The target was a DUF3168 domain-containing protein from Robiginitomaculaceae.

Target sequence: MSDADQIQSVAKAIHTALTNDISIQSLLGNSPRLYDHVPEDPIYPYLSYGDMRSTDVGGDNRPMTSHALSLHIWSRYSGRAEIMQCLAAVIDALESETFILTDANLVSANILYTDHFRAPDGRTLHGLIRVNITTHSLEEA

Starting minibinder sequence: SRAEEYDRQVRAVLEEAAEGASEDIRRVLRFIRGLHRIFAEASATGTARQKRVYAEDALSEIQWLFRFYGLDPRYYERIRAIIEEVARS

This is the structural model for those sequences.
């Protein structure tokens, strides 16, 4: 089964799209602060990747896979302007035609939900984006 | 409908969890309610396999939020029981 290969391909594509986006670079730094493993005492704002879950949405017939991933943005700006700008920039990057997969066909990229909250420490704002990427396998039947 | 009844049950649990909670926590609980609506809508037309996959996805995100925001895990367990019942039916 190629779910693991598709997960890796989707994760790489998301990372590449965010890394190369000018608005993301302006907000999260250049090279932008995008982490699988958040360093101790990170510079704000930054983005951390949540878990990805892949689901066969084509049933038994054919190779369409839904990949759901959460993206977390962390801001300590005084007010909501920074976190909202970061959320918008990430959404725009993922919905852009520059978002390209190499190991599978991109069928769609959708934002399932987005919101922001005050984190438990009382001073950090937490942005959350749930992204759904649907893929079709390249000629591997 | 069955999906509407399960949605009401989850909403009731979240309203109990919200009693006495700060506005910041109430906002997180409202977001969790929205996640459950996505599952409830998907499960209305899904096969048993699809319902189970959607239930696992929703519960994973909800559990993460409960742990990160320090929400009472007894409410998560009640939500889990409801969602798992929907996935079985």
């Amino acid at each position: 089964m190629s779910d693991a290969d598709q997960i890796q391909s989707v994760a790489k594509a998301i990372h590449t799209a965010l890394t190369n986006d000018i608005s993301i670079q302006s907000l999260l730094g250049n090279s932008p602060r995008l982490y699988d493993h958040v360093p101790e005492d990170p510079i704000y704002p930054y983005l951390s990747y949540g878990d990805m879950r892949s689901t066969d949405v084509g049933g038994d017939n054919r190779p369409m896979t839904s990949h759901a991933l959460s993206l977390h943005i962390w801001s300590r700006y005084s007010g909501r302007a920074e976190i909202m700008q970061c959320l918008a920039a990430v959404i725009d990057a993922l919905e852009s035609e520059t978002f390209i997969l190499t190991d599978a066909n991109l069928v769609s990229a959708n934002i399932l939900y987005t919101d922001h909250f005050r984190a438990p420490d009382g001073r950090t704002l937490h942005g959350l984006i749930r992204v759904n990427i649907t893929t079709h396998s390249l000629e591997e039947a | 409908s069955r999906a509407e009844e399960y949605d009401r049950q989850v909403r009731a649990v979240l309203e109990e969890a919200a009693e006495g909670a700060s506005e910041d926590i109430r906002r997180v609980l409202r977001f969790i309610r929205g996640l459950h609506r996505i599952f409830a809508e998907a499960s209305a037309t899904g096969t048993a396999r699809q319902k189970r996959v959607y239930a696992e996805d929703a519960l994973s995100e909800i559990q993460w939020l409960f742990r990160f925001y320090g929400l009472d895990p007894r409410y998560y367990e009640r939500i889990r029981a409801i969602i798992e019942e929907v996935a079985r039916s």

Every structure and binding outcome described here came from computation rather than experiment.

With S43A and Y69H in place, the binder was predicted to bind better. Its position 43, on helix 2, made no steady target contact as either serine or alanine. On helix 3, Tyr69 had rested against the target's Phe117, Pro120 and His126, hydrogen-bonding to the last, whereas His69 kept only Phe117. Elsewhere, binder Asp24 and Gln50 gained hydrogen bonds to the target backbone, which may have offset that loss. Neither substitution could be credited alone, and both were carried forward in the new incumbent.

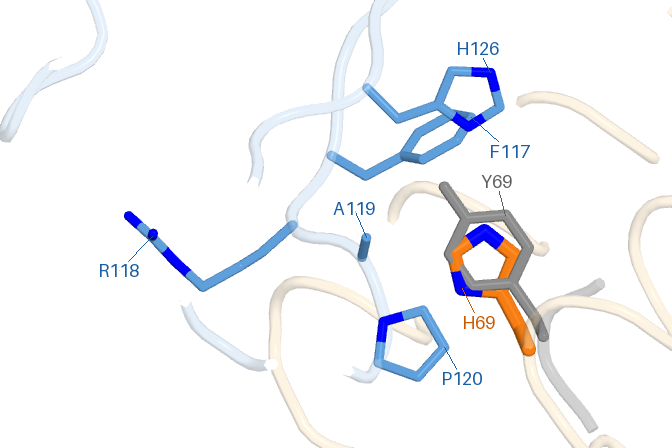
Y69H, with the old side chain in gray, the new one in orange, and target residues including Phe117, Pro120 and His126 in blue. The close-ups each come from a single predicted structure, whose polar contacts are dashed; only those that persist from model to model count as bonds in the text.

Under D24E and R30K, predicted binding was far worse. The incumbent's Asp24 had formed a salt bridge with target Arg80 and a hydrogen bond to the backbone of target Arg118, while its Arg30 paired with target Asp115. Both charges were preserved, yet the candidate could not be placed reliably on the target. Side-chain length or shape may therefore have mattered at one or both positions.

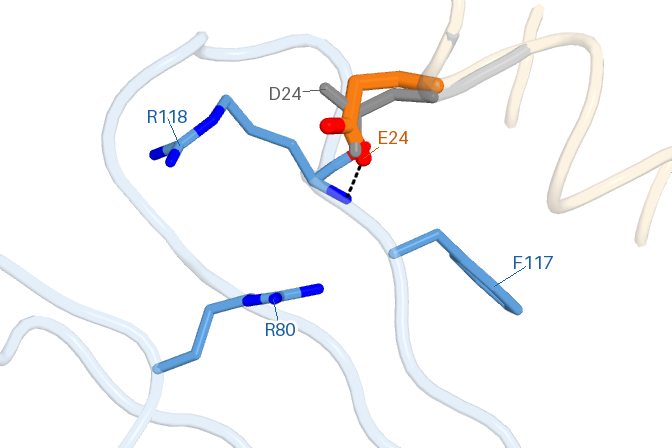
D24E beside target Arg80, Phe117 and Arg118.

Introduced together, L35S and F68W were a large setback for modelled binding. Binder Leu35 had leaned on target Arg130, and binder Phe68 on the target's Trp74, Ala119 and Pro120. No trustworthy complex emerged. Serine may have removed useful nonpolar surface, or tryptophan may have been too bulky for its site.

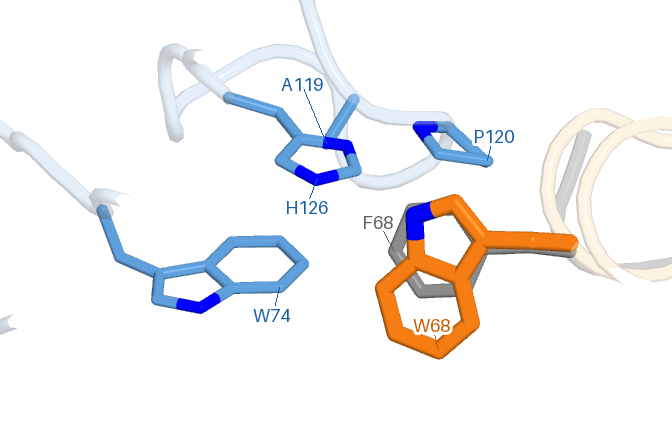
F68W with target Trp74, Ala119, Pro120 and His126.

It seemed that Y54R left predicted affinity about where it was. On binder helix 3, the tyrosine's packing against target Thr55 gave way to a hydrogen bond from arginine to target Ser66. Binder Arg30 and Glu61 also lost their salt bridges to the target. Gains and losses may have balanced, and the incumbent kept Tyr54.

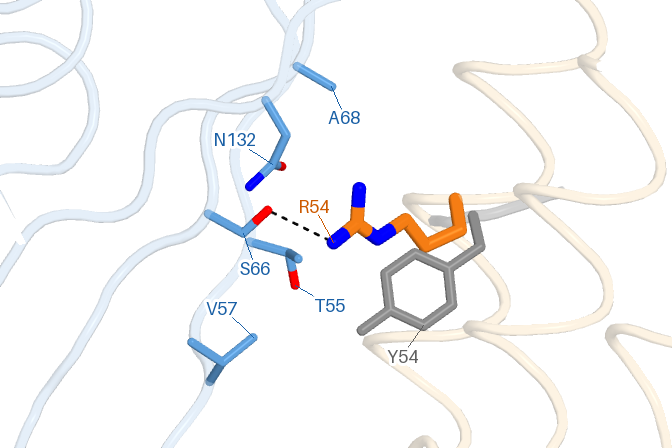
Y54R near target Thr55, Val57 and Ser66.

The candidate carrying D24Y and F31H fell far below the incumbent in predicted binding. Phe31, on binder helix 2, had lain across the target's strands, touching Tyr113, Thr114, Asp115, Phe117 and Leu128. A smaller, more polar histidine probably suited that partly hydrophobic patch poorly, and tyrosine at binder position 24 removed the charge that had paired with target Arg80. Without a reliable bound structure, these remained guesses.

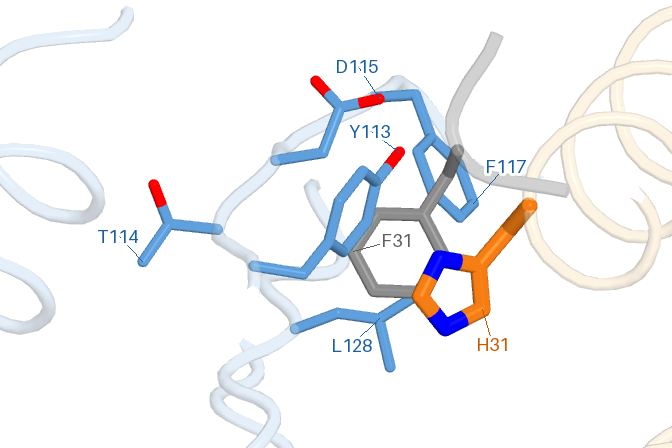
F31H among target Tyr113, Asp115, Phe117 and Leu128.

With V53N and Q61E's counterpart E61Q in place, the binder was expected to bind better. Its Val53 had simply packed against target Arg53 and Thr55, whereas Asn53 stayed against the arginine and hydrogen-bonded to target Thr55 and the backbone of Ser54. Binder Gln61 retained the hydrogen bond to target Ser70 and replaced a salt bridge to target Arg130 with hydrogen bonding and packing. Neutral amides, which both donate and accept hydrogen bonds, apparently suited these polar strands. Both substitutions joined the incumbent.

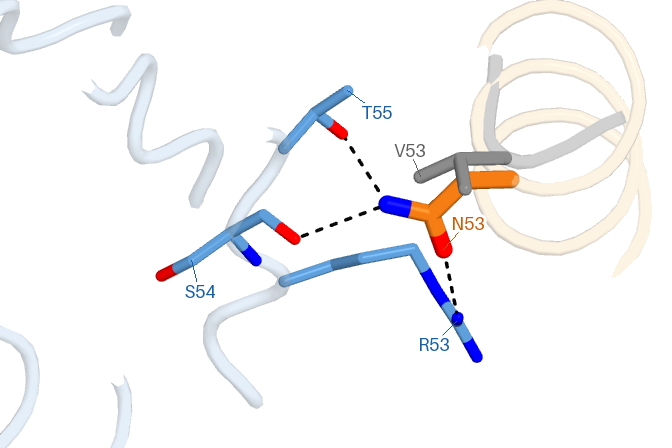
V53N alongside target Arg53, Ser54 and Thr55.

Under I38P, computed binding was far worse. Binder Ile38 had sat against target Leu112, while the proline only grazed target Tyr113. Proline lacks the backbone amide hydrogen that a helix uses, so it may also have distorted helix 2. Consistent with that, binder Phe31 lost its packing against target Asp115.

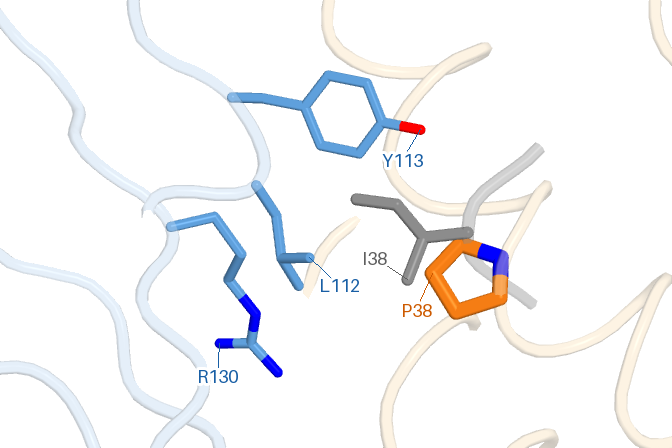
I38P near target Leu112, Tyr113 and Arg130.

Introduced into the incumbent, F31I and L35M were a major setback for predicted binding. Binder Ile31 reached only Tyr113 and Asp115 of the target patch that phenylalanine had covered, and binder Met35 lay against target Tyr113 instead of Arg130. Binder Asp57 also came close to the like-charged target Asp51. Losing the broad aromatic face was a plausible cause, though this pair did not isolate it.

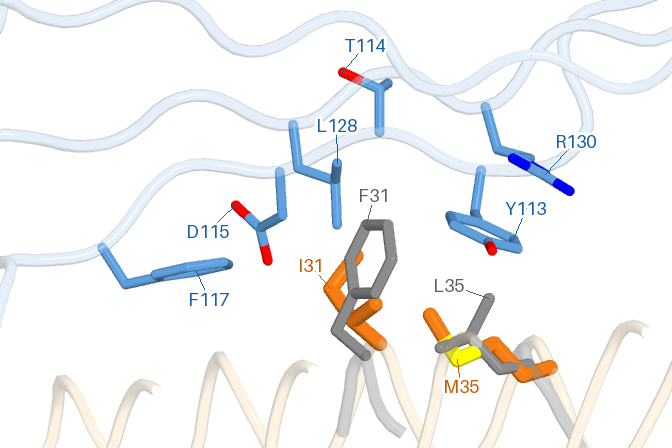
F31I and L35M with target Tyr113, Asp115, Phe117, Leu128 and Arg130.

R27A with L35R appeared to leave modelled affinity much lower. Binder Arg27 had made a salt bridge to target Asp115, hydrogen-bonded to the backbone of target His116 and touched target Phe117. An alanine side chain could supply neither polar interaction, and arginine at binder position 35 risked repelling target Arg130, but there was no dependable complex in which to check either idea.

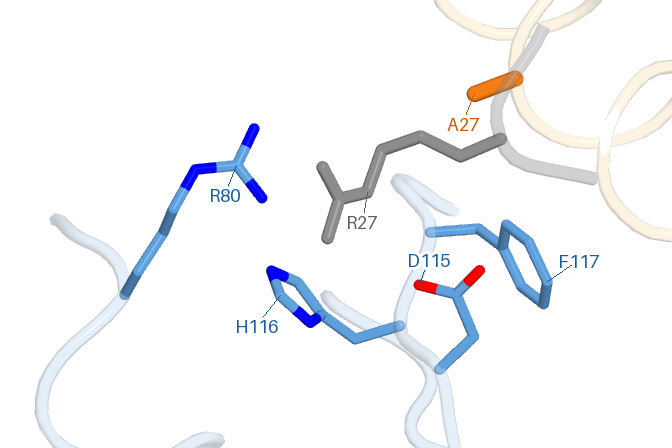
R27A beside target Arg80, Asp115, His116 and Phe117.

The single substitution G34A outperformed the incumbent in predicted binding. The glycine on binder helix 2 had made no steady target contact, whereas alanine's methyl group met target Tyr113. Binder Asp24, Arg27 and Phe31 gained packing too, although binder Leu65 left target Phe117. Alanine probably filled a small gap and may have steadied the helix. It was carried forward.

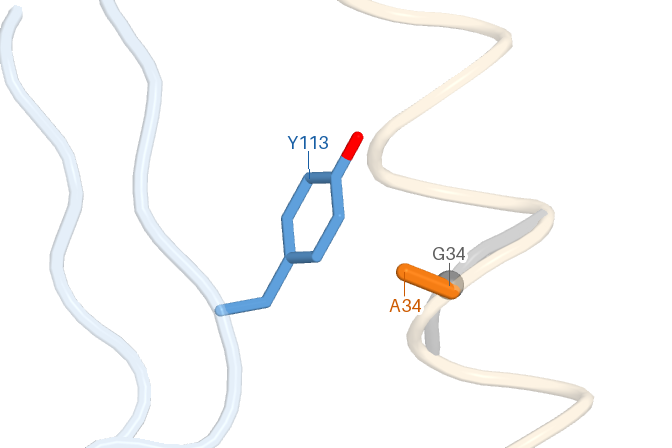
G34A next to target Tyr113.

With Y54F in place, the binder was predicted to bind about as well as before. The ring stayed against target Thr55 and also reached target Val57. Together with the earlier arginine result, this suggested a tolerant position where the hydroxyl contributed little. The incumbent again kept Tyr54.

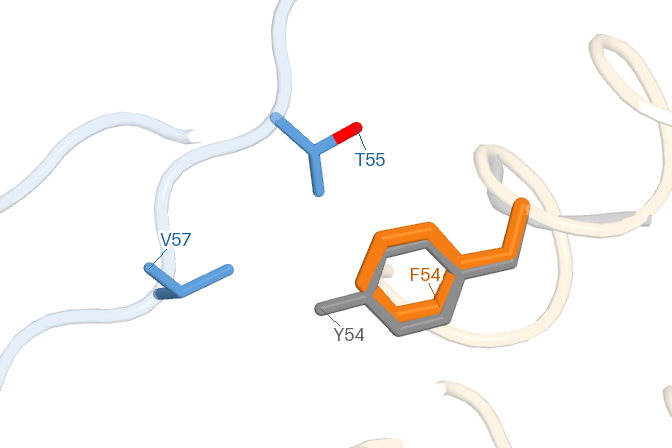
Y54F with target Thr55 and Val57.

Under F31R, modelled binding was far worse. The incumbent's Phe31 had covered the target's Tyr113, Thr114, Asp115, Phe117, Leu128 and Arg130, and the arginine candidate found no convincing placement. Here the effect belonged to one substitution. Most likely, a flexible, positively charged side chain was ill suited to burial among hydrophobic groups next to target Arg130.

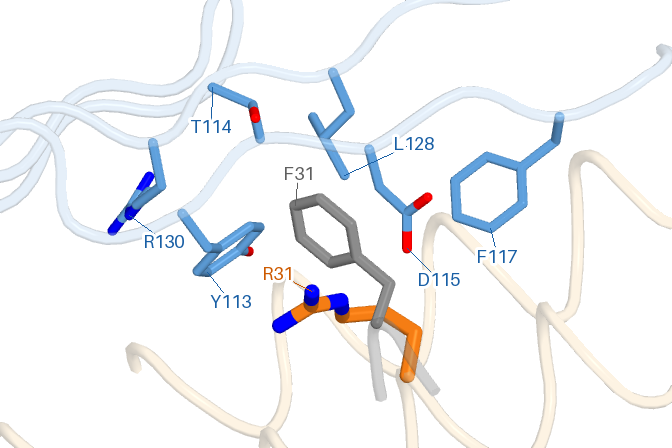
F31R among target Tyr113, Phe117, Leu128 and Arg130.

Introduced as a pair, the reversions N53V and Q61E were a setback for predicted binding. Binder Val53 gave up the asparagine's hydrogen bonds to target Arg53, Ser54 and Thr55, while binder Glu61 regained its salt bridge to target Arg130. Restoring that ion pair was apparently not enough to compensate. The amides stayed, their separate contributions still unresolved.

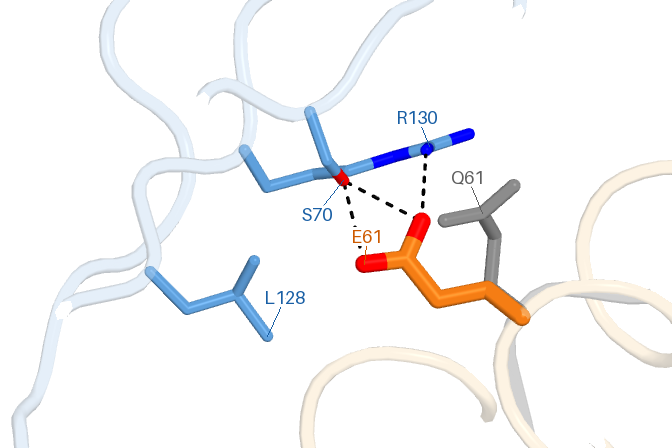
Q61E near target Ser70, Leu128 and Arg130.

It seemed that R27S and L35F left computed affinity much lower. Binder Ser27 merely brushed target His116 and Phe117, without the arginine's salt bridge or backbone hydrogen bond, and binder Phe35 met target Tyr113 rather than Arg130. Binder Asp24 also lost its hydrogen bond to the target backbone. Serine was probably too short, although the larger ring could also have shifted the helix.

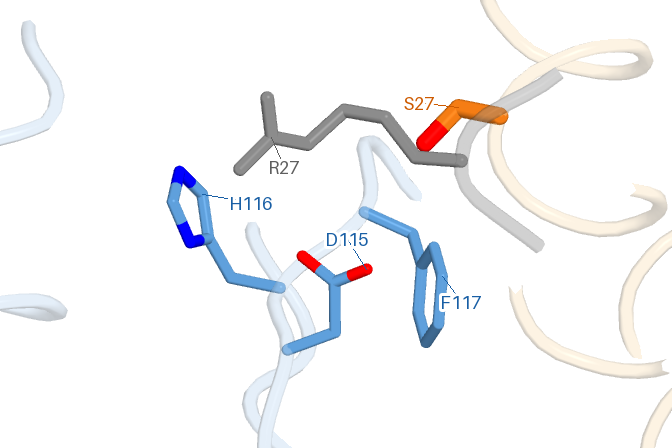
R27S alongside target Asp115, His116 and Phe117.

The combination of F31Y and I38V trailed the incumbent by a wide margin in predicted binding. Binder Tyr31 gained a hydrogen bond to the backbone of target Arg130 but stopped packing against that residue and target Asp115. Binder Val38 still touched target Leu112, while binder Leu65 lost target Leu128. Accommodating the hydroxyl may have cost more than its bond returned, or the shorter valine may have fitted less snugly.

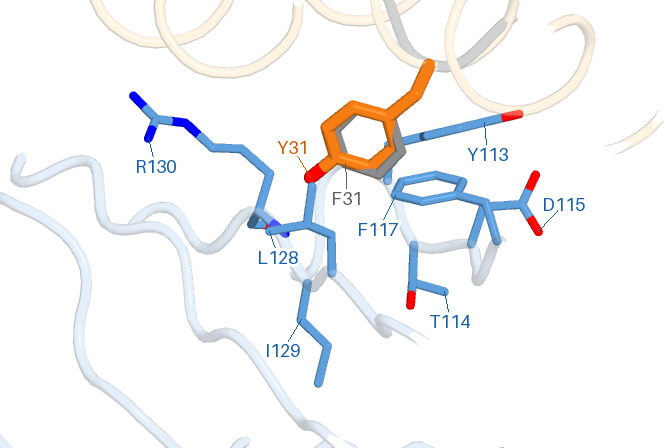
F31Y with target Tyr113, Asp115, Phe117, Leu128 and Arg130.

With V28L and I38V in place, the binder was expected to bind far worse. Its Leu28 touched target Phe117 just as valine had, while its position 38 moved from target Leu112 to Tyr113. Binder Asp24 and Arg27 both lost contacts, hinting that helix 2 sat differently. I38V was shared with the previous candidate, but neither pair separated its effect.

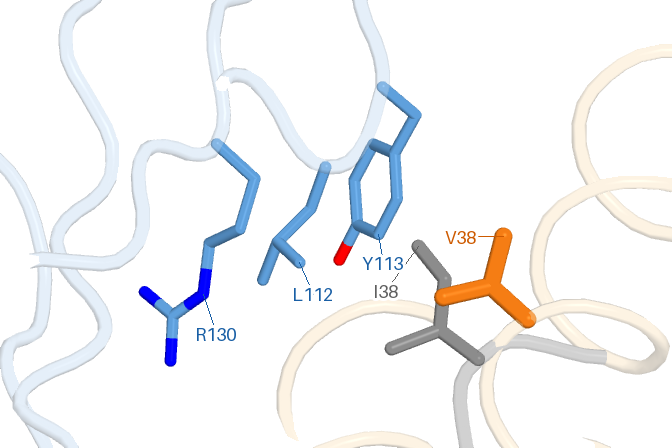
I38V beside target Leu112, Tyr113 and Arg130.

Under R30E and A34L, predicted binding dropped sharply. Binder Arg30 had by now only skimmed target Tyr113, against which binder Ala34 was packed. The candidate gave no reliable bound arrangement. Leucine may have overfilled a space that suited a methyl group, or glutamate may have been repelled by target Asp115.

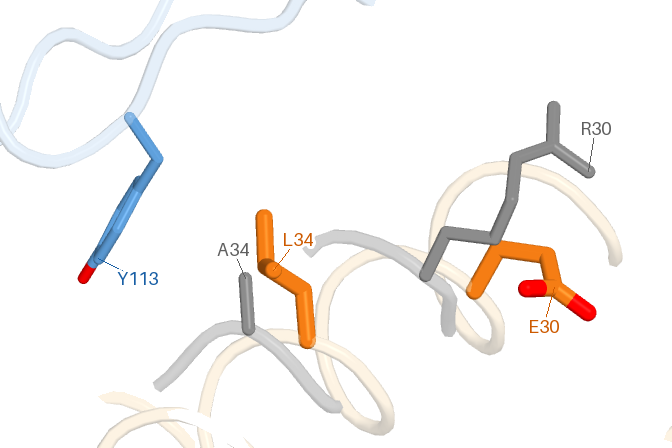
A34L and R30E near target Tyr113.

Introduced into this binder, F31A and Q61M were a large setback for modelled binding. Its Ala31 retained only target Tyr113 and Phe117. Its Met61 lay against target Leu128 and Arg130 but lacked the glutamine's hydrogen bonds. Either the reduced packing on helix 2 or the missing polar interactions on helix 3 could have been responsible.

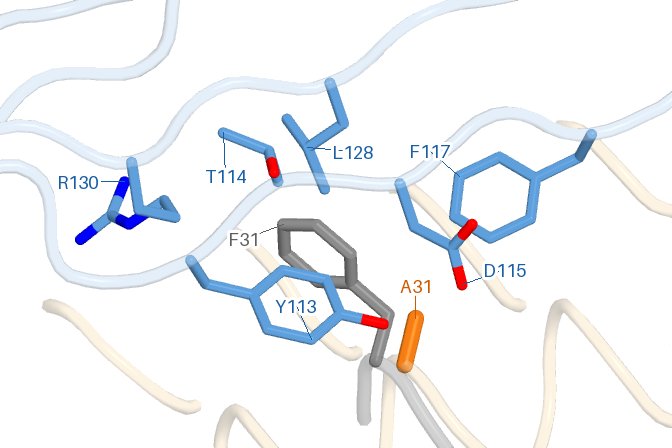
F31A among target Tyr113, Phe117, Leu128 and Arg130.

R27M with D57N appeared to leave predicted affinity far lower. Binder Arg27 had paired with target Asp115, and binder Asp57 with target Arg130. Both replacements were uncharged, and no credible complex was obtained. Roughly preserving size was evidently insufficient, which suggested that at least one of those charges mattered.

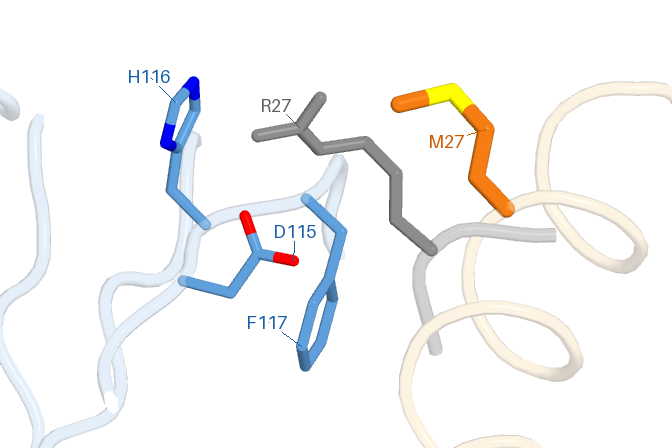
R27M beside target Asp115, His116 and Phe117.

The best design carried G34A, S43A, V53N, E61Q and Y69H. It was predicted to bind far better than the starting binder, and its interface was modelled with confidence.

Final sequence: SRAEEYDRQVRAVLEEAAEGASEDIRRVLRFIRALHRIFAEAAATGTARQKRNYAEDALSQIQWLFRFHGLDPRYYERIRAIIEEVARS

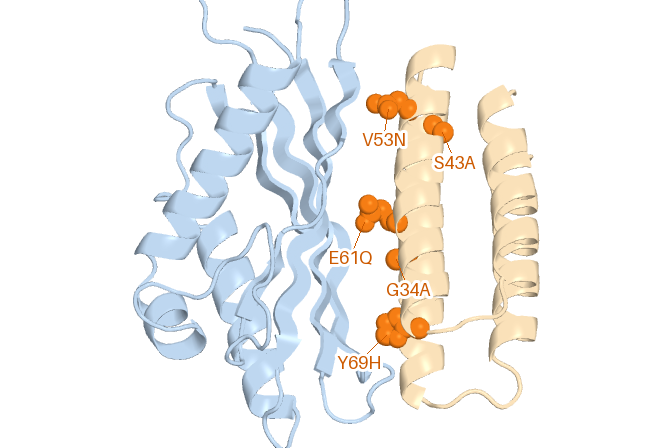
The whole final complex, with the target in pale blue, the binder in pale orange and the side chains that differ from the start as orange spheres.

Overall, the predictions favored two helices laid across the target's strands. On binder helix 2, they favored phenylalanine at 31, spanning target Tyr113, Phe117 and Leu128, with a small alanine at 34 and the aliphatic Val28, Leu35 and Ile38 around it. Binder Asp24 and Arg27 complemented target Arg80, Arg118 and Asp115 and hydrogen-bonded to the neighboring backbone, though both were tested only in paired substitutions.

On binder helix 3, the predictions favored the amide pair Asn53 and Gln61, the first facing the target's Arg53-to-Thr55 segment and the second its Ser70 and Arg130. The acidic binder residues Glu56 and Asp57 met target Arg53 and Arg130. The binder's Trp64, Phe68 and His69 supplied rings for the region around target Trp74, Phe117 and Pro120, while its position 54 tolerated both arginine and phenylalanine.

The clearest things to avoid in the binder were arginine at 31 and proline at 38, each strongly disfavored on its own. Pairs that otherwise replaced Phe31, removed Arg27 or altered the aliphatic side chains of helix 2 were also predicted to bind far worse, even when the chemistry looked conservative.